User: An arginine in a loop stands out at this site on a type II toxin-antitoxin PemK/MazF family toxin from Alphaproteobacteria. How does the starting nanobody meet it?

Target: MTFEPFDVVVLPFPYSDRLAEKRRPALVVSAAGMGASLERLWVAMITTDRDRRLFGDASIGDPDAAGLPAASIIRASKIATIELTHVVRRAGRLATADQDAARLALKACAGF

Starting nanobody: EVQLVESGGGLVQAGGSLRLSCVASGITLGNGQSAWYRQPPGNERDWVATIIARFTSYADSVKGRFTVSRDNAKNTLYLQMNSLEPEDTATYYCWDGFNRIWGQGTLVTVSS

In silico complex, binder last:
């Protein structure tokens, strides 16, 4: 199974929380060739938490296209490497304007 | 109390230029996600341009003619519109991604 940049996937997002088995949406930010070659993805956090604005946050304007049930943000400052076998499913794909916002947020955080 | 106020719209001849302003109050635009949209008469609202930090992105229809910028000292988002065409006639809206709020809009009419 191949995932492309800006696919939204459901997976157990890696963190030290005791509820580590909770499955959460995340944004694929790695090239499809990386997944096929290395069986890994780079993903950015997707969250509904808007209590704090963090550098690199971008709002998702069309959550339905992304397969998201609620207003959400892309937290481009929170990137993880995920084994491909840990992906539960593809929930959707960002709409074009949201892909453009994600690119800008990722550039801001990546420094290039 | 959060407010975005657009100004600078008006009637301009084809080939002309306008500069739109969007002053934010109650929030700081900073390095966050800000955007311009437009709604042509009788049509849906279309994305025009986005800025996050120093990075910008544009709809294909305006690339090379429009420039989005931000002056953080004045807490103001700008849209410089050059080489205006009758198809650019629309109400232009400022949008803040963090608060998900819209301005009231400013009408731009481009005549031949």
């Amino acid at each position: 199974m191949t995932f492309e940049p800006f696919d939204v996937v459901v997976l157990p997002f890696p963190y030290s929380d005791r509820l580590a088995e909770k499955r959460r949406p995340a944004l694929v930010v790695s090239a499809a060739g990386m997944g096929a070659s290395l069986e890994r993805l780079w993903v950015a956090m997707i969250t509904t938490d808007r209590d704090r604005r963090l550098f690199g946050d971008a709002s998702i304007g069309d959550p339905d296209a992304a397969g998201l049930p609620a207003a959400s943000i892309i937290r481009a400052s929170k990137i993880a490497t995920i084994e491909l076998t840990h992906v539960v499913r593809r929930a959707g794909r960002l709409a074009t304007a949201d892909q453009d916002a994600a690119r800008l947020a990722l550039k801001a955080c990546a420094g290039f | 109390e959060v407010q975005l106020v657009e100004s600078g719209g008006g009637l301009v001849q084809a080939g002309g230029s306008l500069r739109l302003s969007c002053v934010a109050s109650g929030i700081t635009l900073g390095n966050g996600q800000s955007a311009w949209y437009r709604q042509p008469p009788g049509n849906e609202r279309d994305w025009v341009a986005t800025i996050i930090a120093r990075f910008t992105s544009y709809a294909d229809s305006v690339k090379g003619r429009f420039t989005v910028s931000r002056d953080n000292a004045k807490n103001t988002l700008y849209l410089q519109m050059n080489s205006l065409e009758p198809e650019d006639t629309a109400t232009y809206y400022c949008w803040d991604g963090f608060n998900r709020i819209w301005g009231q809009g400013t009408l731009v009419t481009v005549s031949s």

Reply: That residue, target Arg53, forms a salt bridge with binder Asp96. Nearby in CDR3, binder Gly97 and Arg100 hydrogen-bond to the target's strand region, while CDR2 rests on a helix around target Leu104. Numbering is sequential along each chain, not by an antibody scheme. All structures and mutation effects here are inferred from computation rather than measured.

User: How does a variant with Leu29 to Asp, Phe55 to His, Ser57 to Asp and Gly97 to Leu rank against the start?

Reply: Far below it in predicted binding. Originally, binder Leu29 and Gly97 make backbone hydrogen bonds to target Arg53 and Ser59, and binder Phe55 and Ser57 lie against target Leu104. The variant has no reliable placement, and no single mutation can be blamed. The start remains the parent sequence.

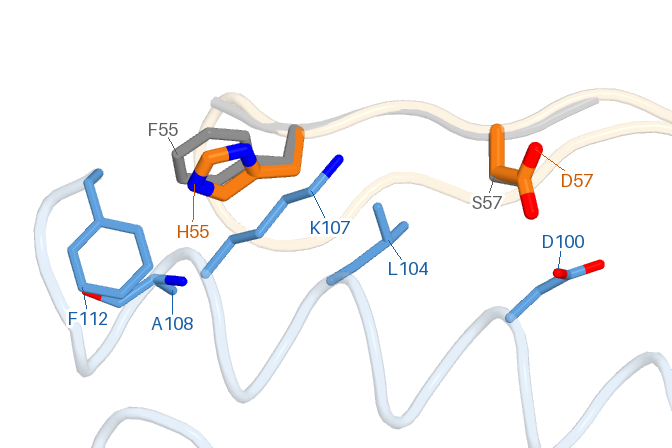
Phe55 to His and Ser57 to Asp on the earlier pose, with old side chains gray, new ones orange, and target Asp100, Leu104 and Lys107 blue. Dashes in these pictures mark polar contacts in a single prediction; the description keeps to bonds found in a majority of the models.

User: Does Thr56 to Ser improve on the parent sequence?

Reply: No, predicted binding is on a par. Either residue only grazes target Leu104, so threonine's extra methyl group probably has little to do. The mutation is not kept.

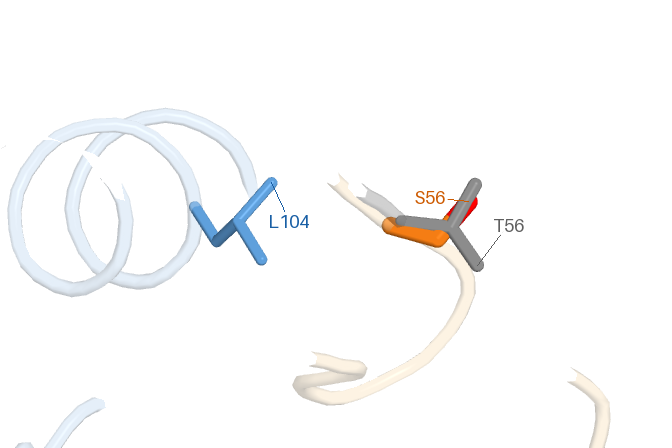
Thr56 to Ser beside target Leu104.

User: Would Ala53 to Trp, Phe55 to Leu, Thr56 to Ser and Phe98 to Tyr raise or lower binding?

Reply: They are expected to raise it, and this becomes the parent sequence. Binder Ala53 hardly reaches target Ala108, whereas the broad tryptophan ring lies against it and target Phe55. Binder Leu55 keeps target Lys107 and Ala108 but lets go of Leu104. Binder Tyr98 trades contact with target Arg52 for Asp57, stays on Arg53, and adds hydrogen bonds to the backbone of Leu54 and Asp57, plausibly through its hydroxyl. This variant alone cannot divide the credit.

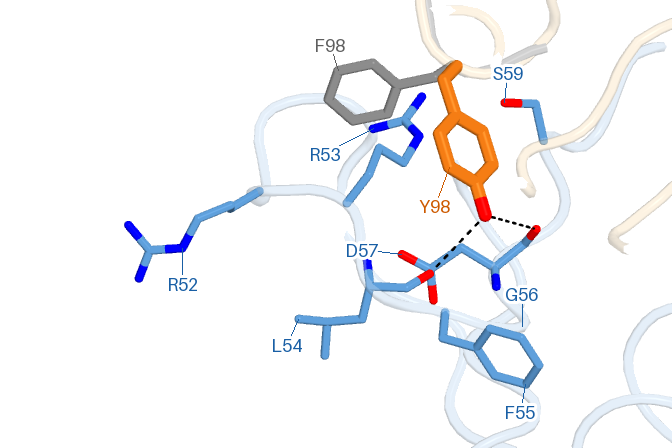
Phe98 to Tyr among target Arg53, Leu54 and Asp57.

User: Does Gly97 to Pro improve binding?

Reply: No, it makes predicted binding worse. Proline touches target Ser59 but loses glycine's backbone hydrogen bond to it, probably because proline has no amide hydrogen to donate. Neighbouring binder Tyr98 also loses its bonds to target Arg53 and Leu54. Glycine stays.

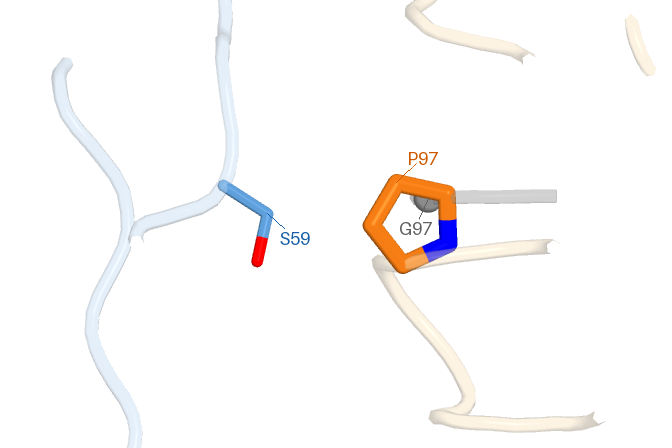
Gly97 to Pro beside target Ser59.

User: What happens to affinity with Leu55 to Phe?

Reply: Predicted affinity falls, so leucine stays. Both residues contact target Lys107 and Ala108, which leaves the drop unexplained locally. Farther off, binder Tyr98 loses its hydrogen bonds to target Leu54 and Asp57, suggesting that the larger ring changes how the nanobody sits.

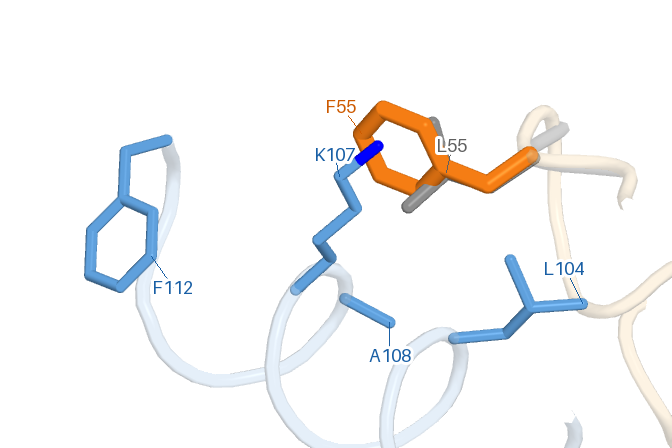
Leu55 to Phe near target Leu104, Lys107 and Ala108.

User: Do Trp53 to Tyr, Gly97 to Ser and Arg100 to Asn improve affinity?

Reply: No, modelled affinity drops sharply, and no dependable pose emerges. In the parent sequence, which is retained, binder Trp53 covers target Phe55 and Ala108, and binder Gly97 bonds to target Ser59. Binder Arg100 pairs with target Asp49 and reaches the backbone of Ile60 and Ser72. A short, neutral asparagine cannot make that salt bridge, though any of the three mutations may contribute.

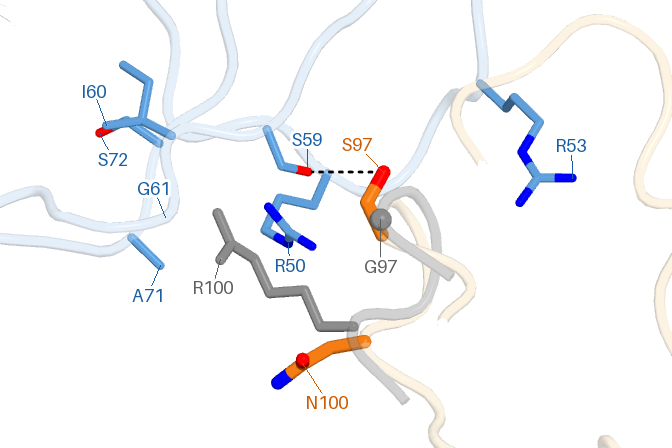
Arg100 to Asn and Gly97 to Ser with target Ser59, Ile60 and Ser72.

User: Where does a variant with Ile52 to Thr, Gly97 to Asn and Tyr98 to Trp rank?

Reply: Below the parent sequence in predicted binding, so it is set aside. In CDR2, binder Ile52 spans target Ala101, Leu104 and Ala105, while the smaller threonine reaches only Leu104. Binder Asn97 keeps the bond to target Ser59. Binder Trp98 picks up target Arg50 and Ile73 but loses tyrosine's bonds to Leu54 and Asp57. The nanobody also shifts, and the new contacts apparently do not make up for the old.

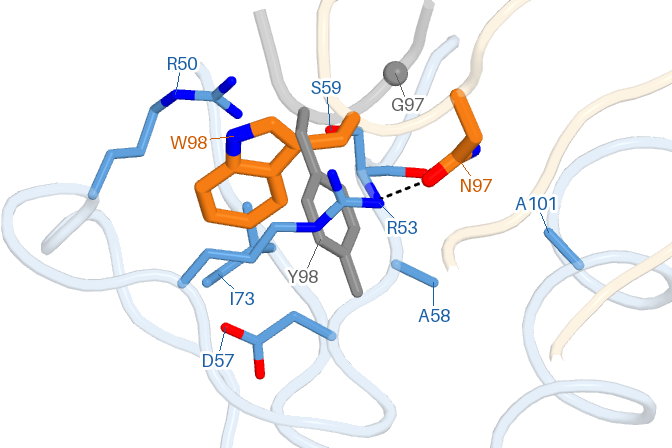
Tyr98 to Trp and Gly97 to Asn among target Arg50, Arg53, Ser59 and Ile73.

User: Is binding improved with Ser57 to His, Tyr98 to Met and Arg100 to Lys?

Reply: No, predicted binding declines steeply, with no trustworthy pose, and the parent sequence stands. Histidine adds bulk where binder Ser57 meets target Leu104, and methionine lacks tyrosine's hydroxyl for bonding to the target backbone. Lysine keeps the charge suited to target Asp49 but lacks arginine's broad array of hydrogen-bond donors. These possible costs cannot be separated.

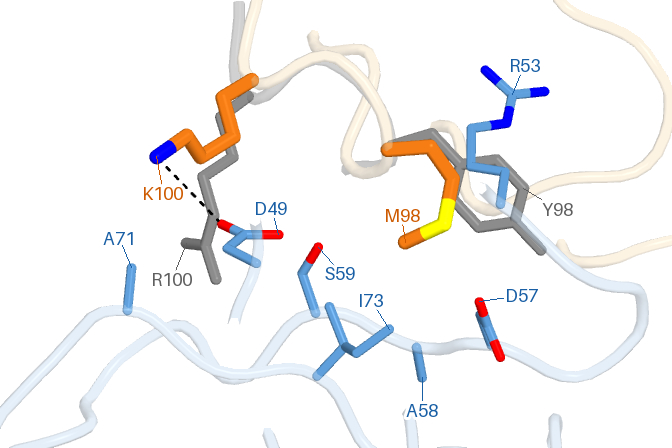
Arg100 to Lys and Tyr98 to Met near target Asp49, Arg53 and Asp57.

User: Would Ser57 to Gly, Gly97 to His and Arg100 to Met raise or lower binding?

Reply: They are predicted to lower it greatly, and none is kept. Glycine removes the side chain that meets target Leu104, histidine puts a ring where the binder backbone approaches target Ser59, and methionine has no charge to offer target Asp49. With the placement uncertain, these remain possible reasons only.

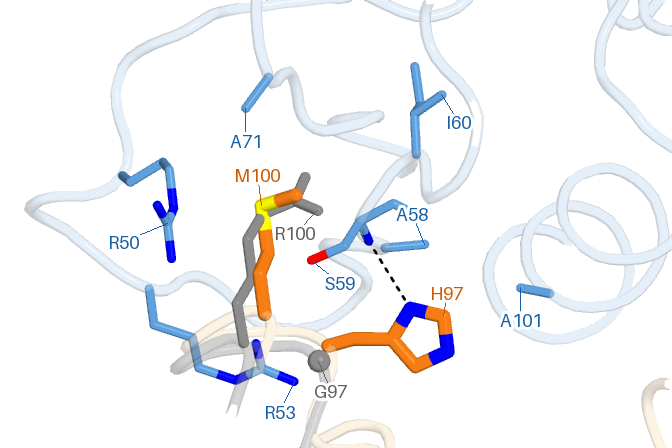
Arg100 to Met and Gly97 to His near target Arg53, Ser59 and Ile60.

User: Does Ser57 to Leu alone improve binding?

Reply: No, it makes computed binding much worse, so serine stays. Serine sits against target Leu104, and with leucine the nanobody finds no convincing position. Two leucines might seem a natural match, but there may be too little room beside the helix.

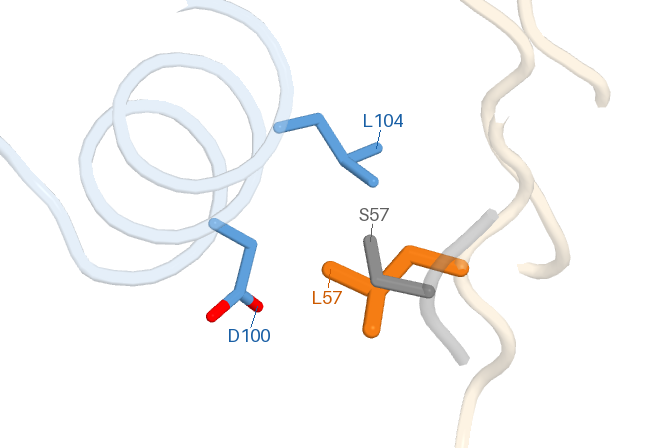
Ser57 to Leu beside target Asp100 and Leu104.

User: What happens to affinity with Ile52 to Asp?

Reply: Predicted affinity falls a long way, leaving no reliable pose, and isoleucine stays. It covers a nonpolar patch formed by target Ala101, Leu104 and Ala105. Aspartate would probably have to shed water and bury its charge there without a partner.

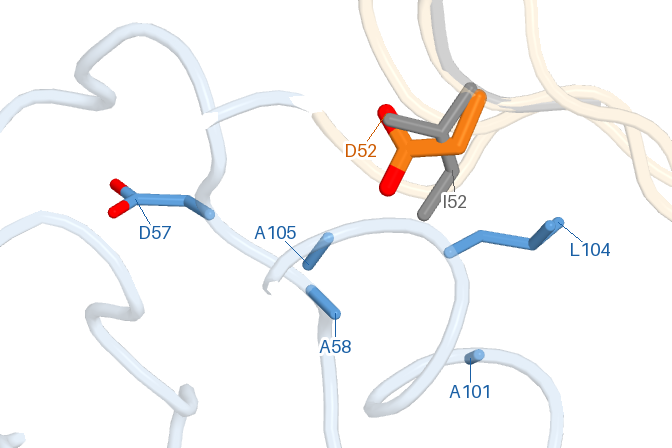
Ile52 to Asp on the earlier pose, with target Ala101, Leu104 and Ala105.

User: Does Gly32 to Tyr improve affinity?

Reply: Yes, predicted affinity improves greatly, and this becomes the parent sequence. In CDR1, glycine makes no consistent contact. Tyrosine lies against target Arg53, Asp57 and Ala58 and hydrogen-bonds to Arg53 and Ser59. Its ring probably fills unused space, while its hydroxyl suits the polar surroundings. Binder Trp53 also gains target Leu54 and Gly56, although some contacts go, including that of binder Thr50 with target Leu104.

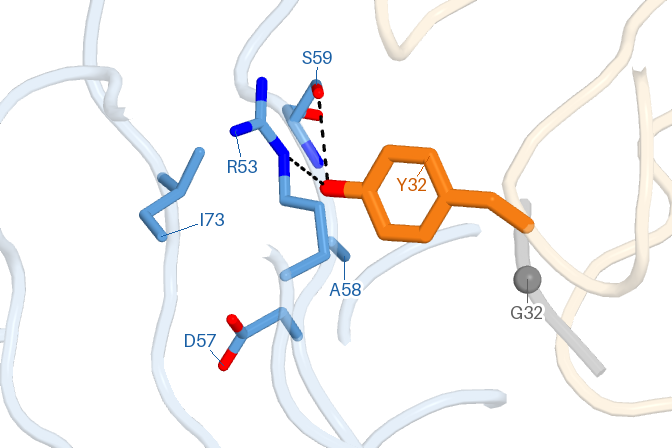
Gly32 to Tyr among target Arg53, Asp57, Ala58 and Ser59.

User: How does a variant with Ser34 to Met, Leu55 to Phe, Ser56 to Thr and Ser57 to Ala rank?

Reply: Far below the parent sequence in predicted binding, so it is dropped. The mutated positions show no clear cause: binder residue 34 still has no regular contact, and the other three keep their partners on the target helix. However, binder Tyr32 loses its hydrogen bond to target Arg53 and its contact with Asp57 and Ala58, suggesting an indirect effect.

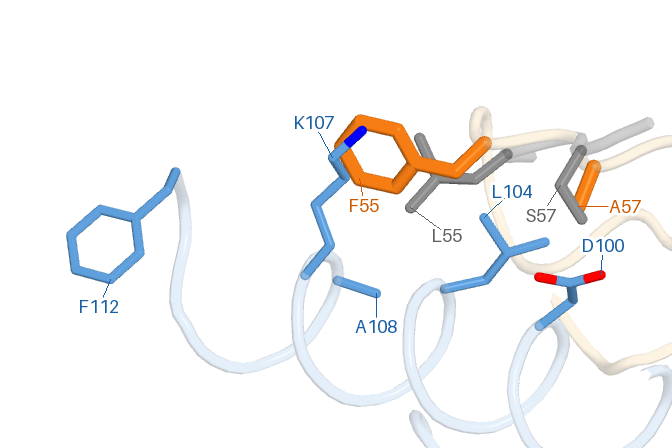
Leu55 to Phe and Ser57 to Ala near target Asp100, Leu104, Lys107 and Ala108.

User: Is binding improved with Asn31 to Asp, Tyr58 to Ser and Tyr98 to Leu?

Reply: Yes, modelled binding improves, and all three enter the parent sequence. Binder positions 31 and 58 have no lasting target contact before or after. Binder Leu98 still rests on target Arg53 but gives up the hydrogen bonds that tyrosine makes to Asp51 and Arg53. Elsewhere, binder Trp47, Thr50 and Trp53 gain target Thr96, Leu104 and Ala105, respectively. A closer fit along the helix may explain the gain, but no one mutation can be credited.

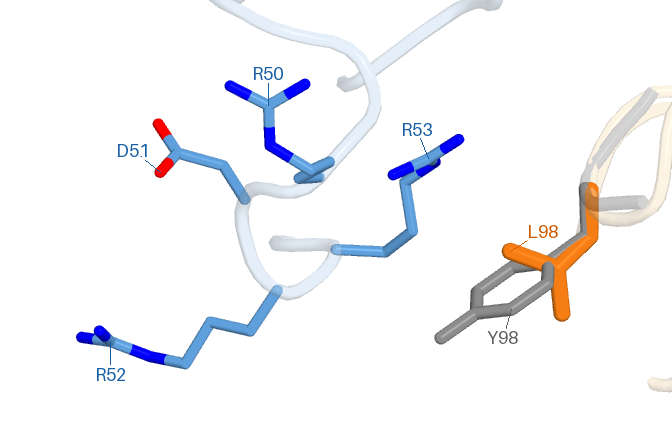
Tyr98 to Leu beside target Asp51, Arg52 and Arg53.

User: Would Tyr32 to Gly, Trp53 to Tyr, Ser56 to Thr and Leu98 to Tyr raise or lower binding?

Reply: They are expected to lower it sharply, and the parent sequence stands. Binder Gly32 merely brushes target Arg53, losing tyrosine's whole network. Binder Tyr53 keeps target Phe55 and Ala108 but lacks tryptophan's reach to Leu54, Gly56, Asp57 and Ala105. Contacts at the other two positions are unchanged, so the loss of ring surface is a likely cause.

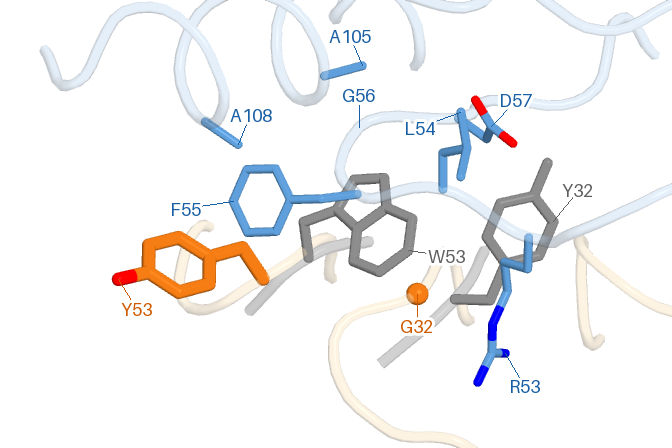
Trp53 to Tyr and Tyr32 to Gly with target Arg53, Phe55, Asp57 and Ala108.

User: Do Tyr32 to Gly, Leu55 to Phe and Ser56 to Thr improve binding?

Reply: No, they make predicted binding much worse and are not kept. Binder Gly32 loses tyrosine's hold on target Arg53 and Ser59. Binder Phe55 keeps target Lys107 and Ala108 but leaves Leu104, which binder Thr56 only skims. The result agrees with the single-mutation variants favoring Tyr32 and Leu55 in the binder.

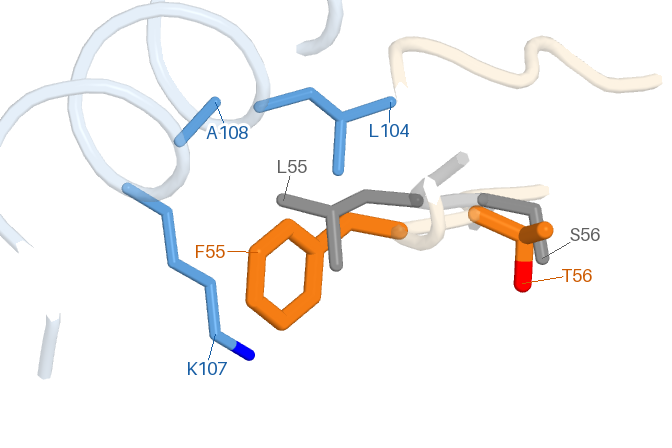
Leu55 to Phe and Ser56 to Thr beside target Leu104, Lys107 and Ala108.

User: Which design ranks highest, and what does this target want from a binder?

Reply: The current parent sequence ranks highest, far above the start in predicted binding and with a confidently modelled interface. It carries Asn31 to Asp, Gly32 to Tyr, Ala53 to Trp, Phe55 to Leu, Thr56 to Ser, Tyr58 to Ser and Phe98 to Leu.

Final nanobody: EVQLVESGGGLVQAGGSLRLSCVASGITLGDYQSAWYRQPPGNERDWVATIIWRLSSSADSVKGRFTVSRDNAKNTLYLQMNSLEPEDTATYYCWDGLNRIWGQGTLVTVSS

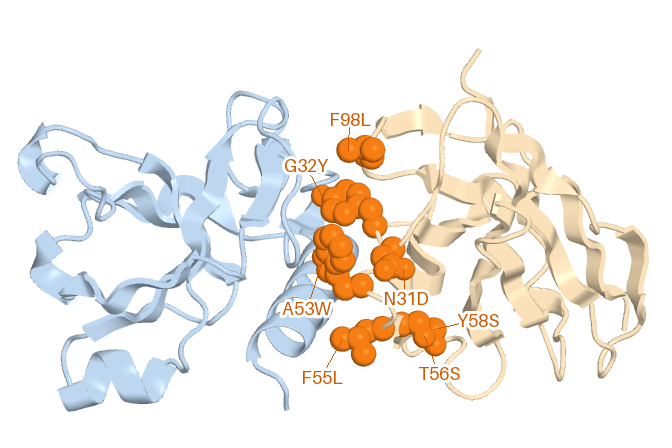
The final complex, with the target pale blue, the binder pale orange, and side chains that differ from the start as orange spheres.

The predictions favor large aromatic side chains that can also hydrogen-bond along the target stretch from Arg53 to Ser59. Binder Tyr32 has the clearest support, while binder Trp53 bridges that stretch and the helix. Against the helix around target Leu104, they favor medium-sized nonpolar residues, binder Ile52 and Leu55, with framework Trp47 alongside. They also favor the small, polar binder Ser57, which in the final design hydrogen-bonds to target Asp100.

In CDR3, they favor Gly97 for its backbone bond to target Ser59, and binder Arg100 for its salt bridge to target Asp49 and bonds to the target backbone, though this arginine is never mutated alone. Binder position 98 needs no ring, since leucine serves against target Arg53.

The binder changes most clearly disfavored are a negative charge at 52, phenylalanine at 55, leucine's bulk at 57, proline at 97 and removal of the Tyr32 side chain.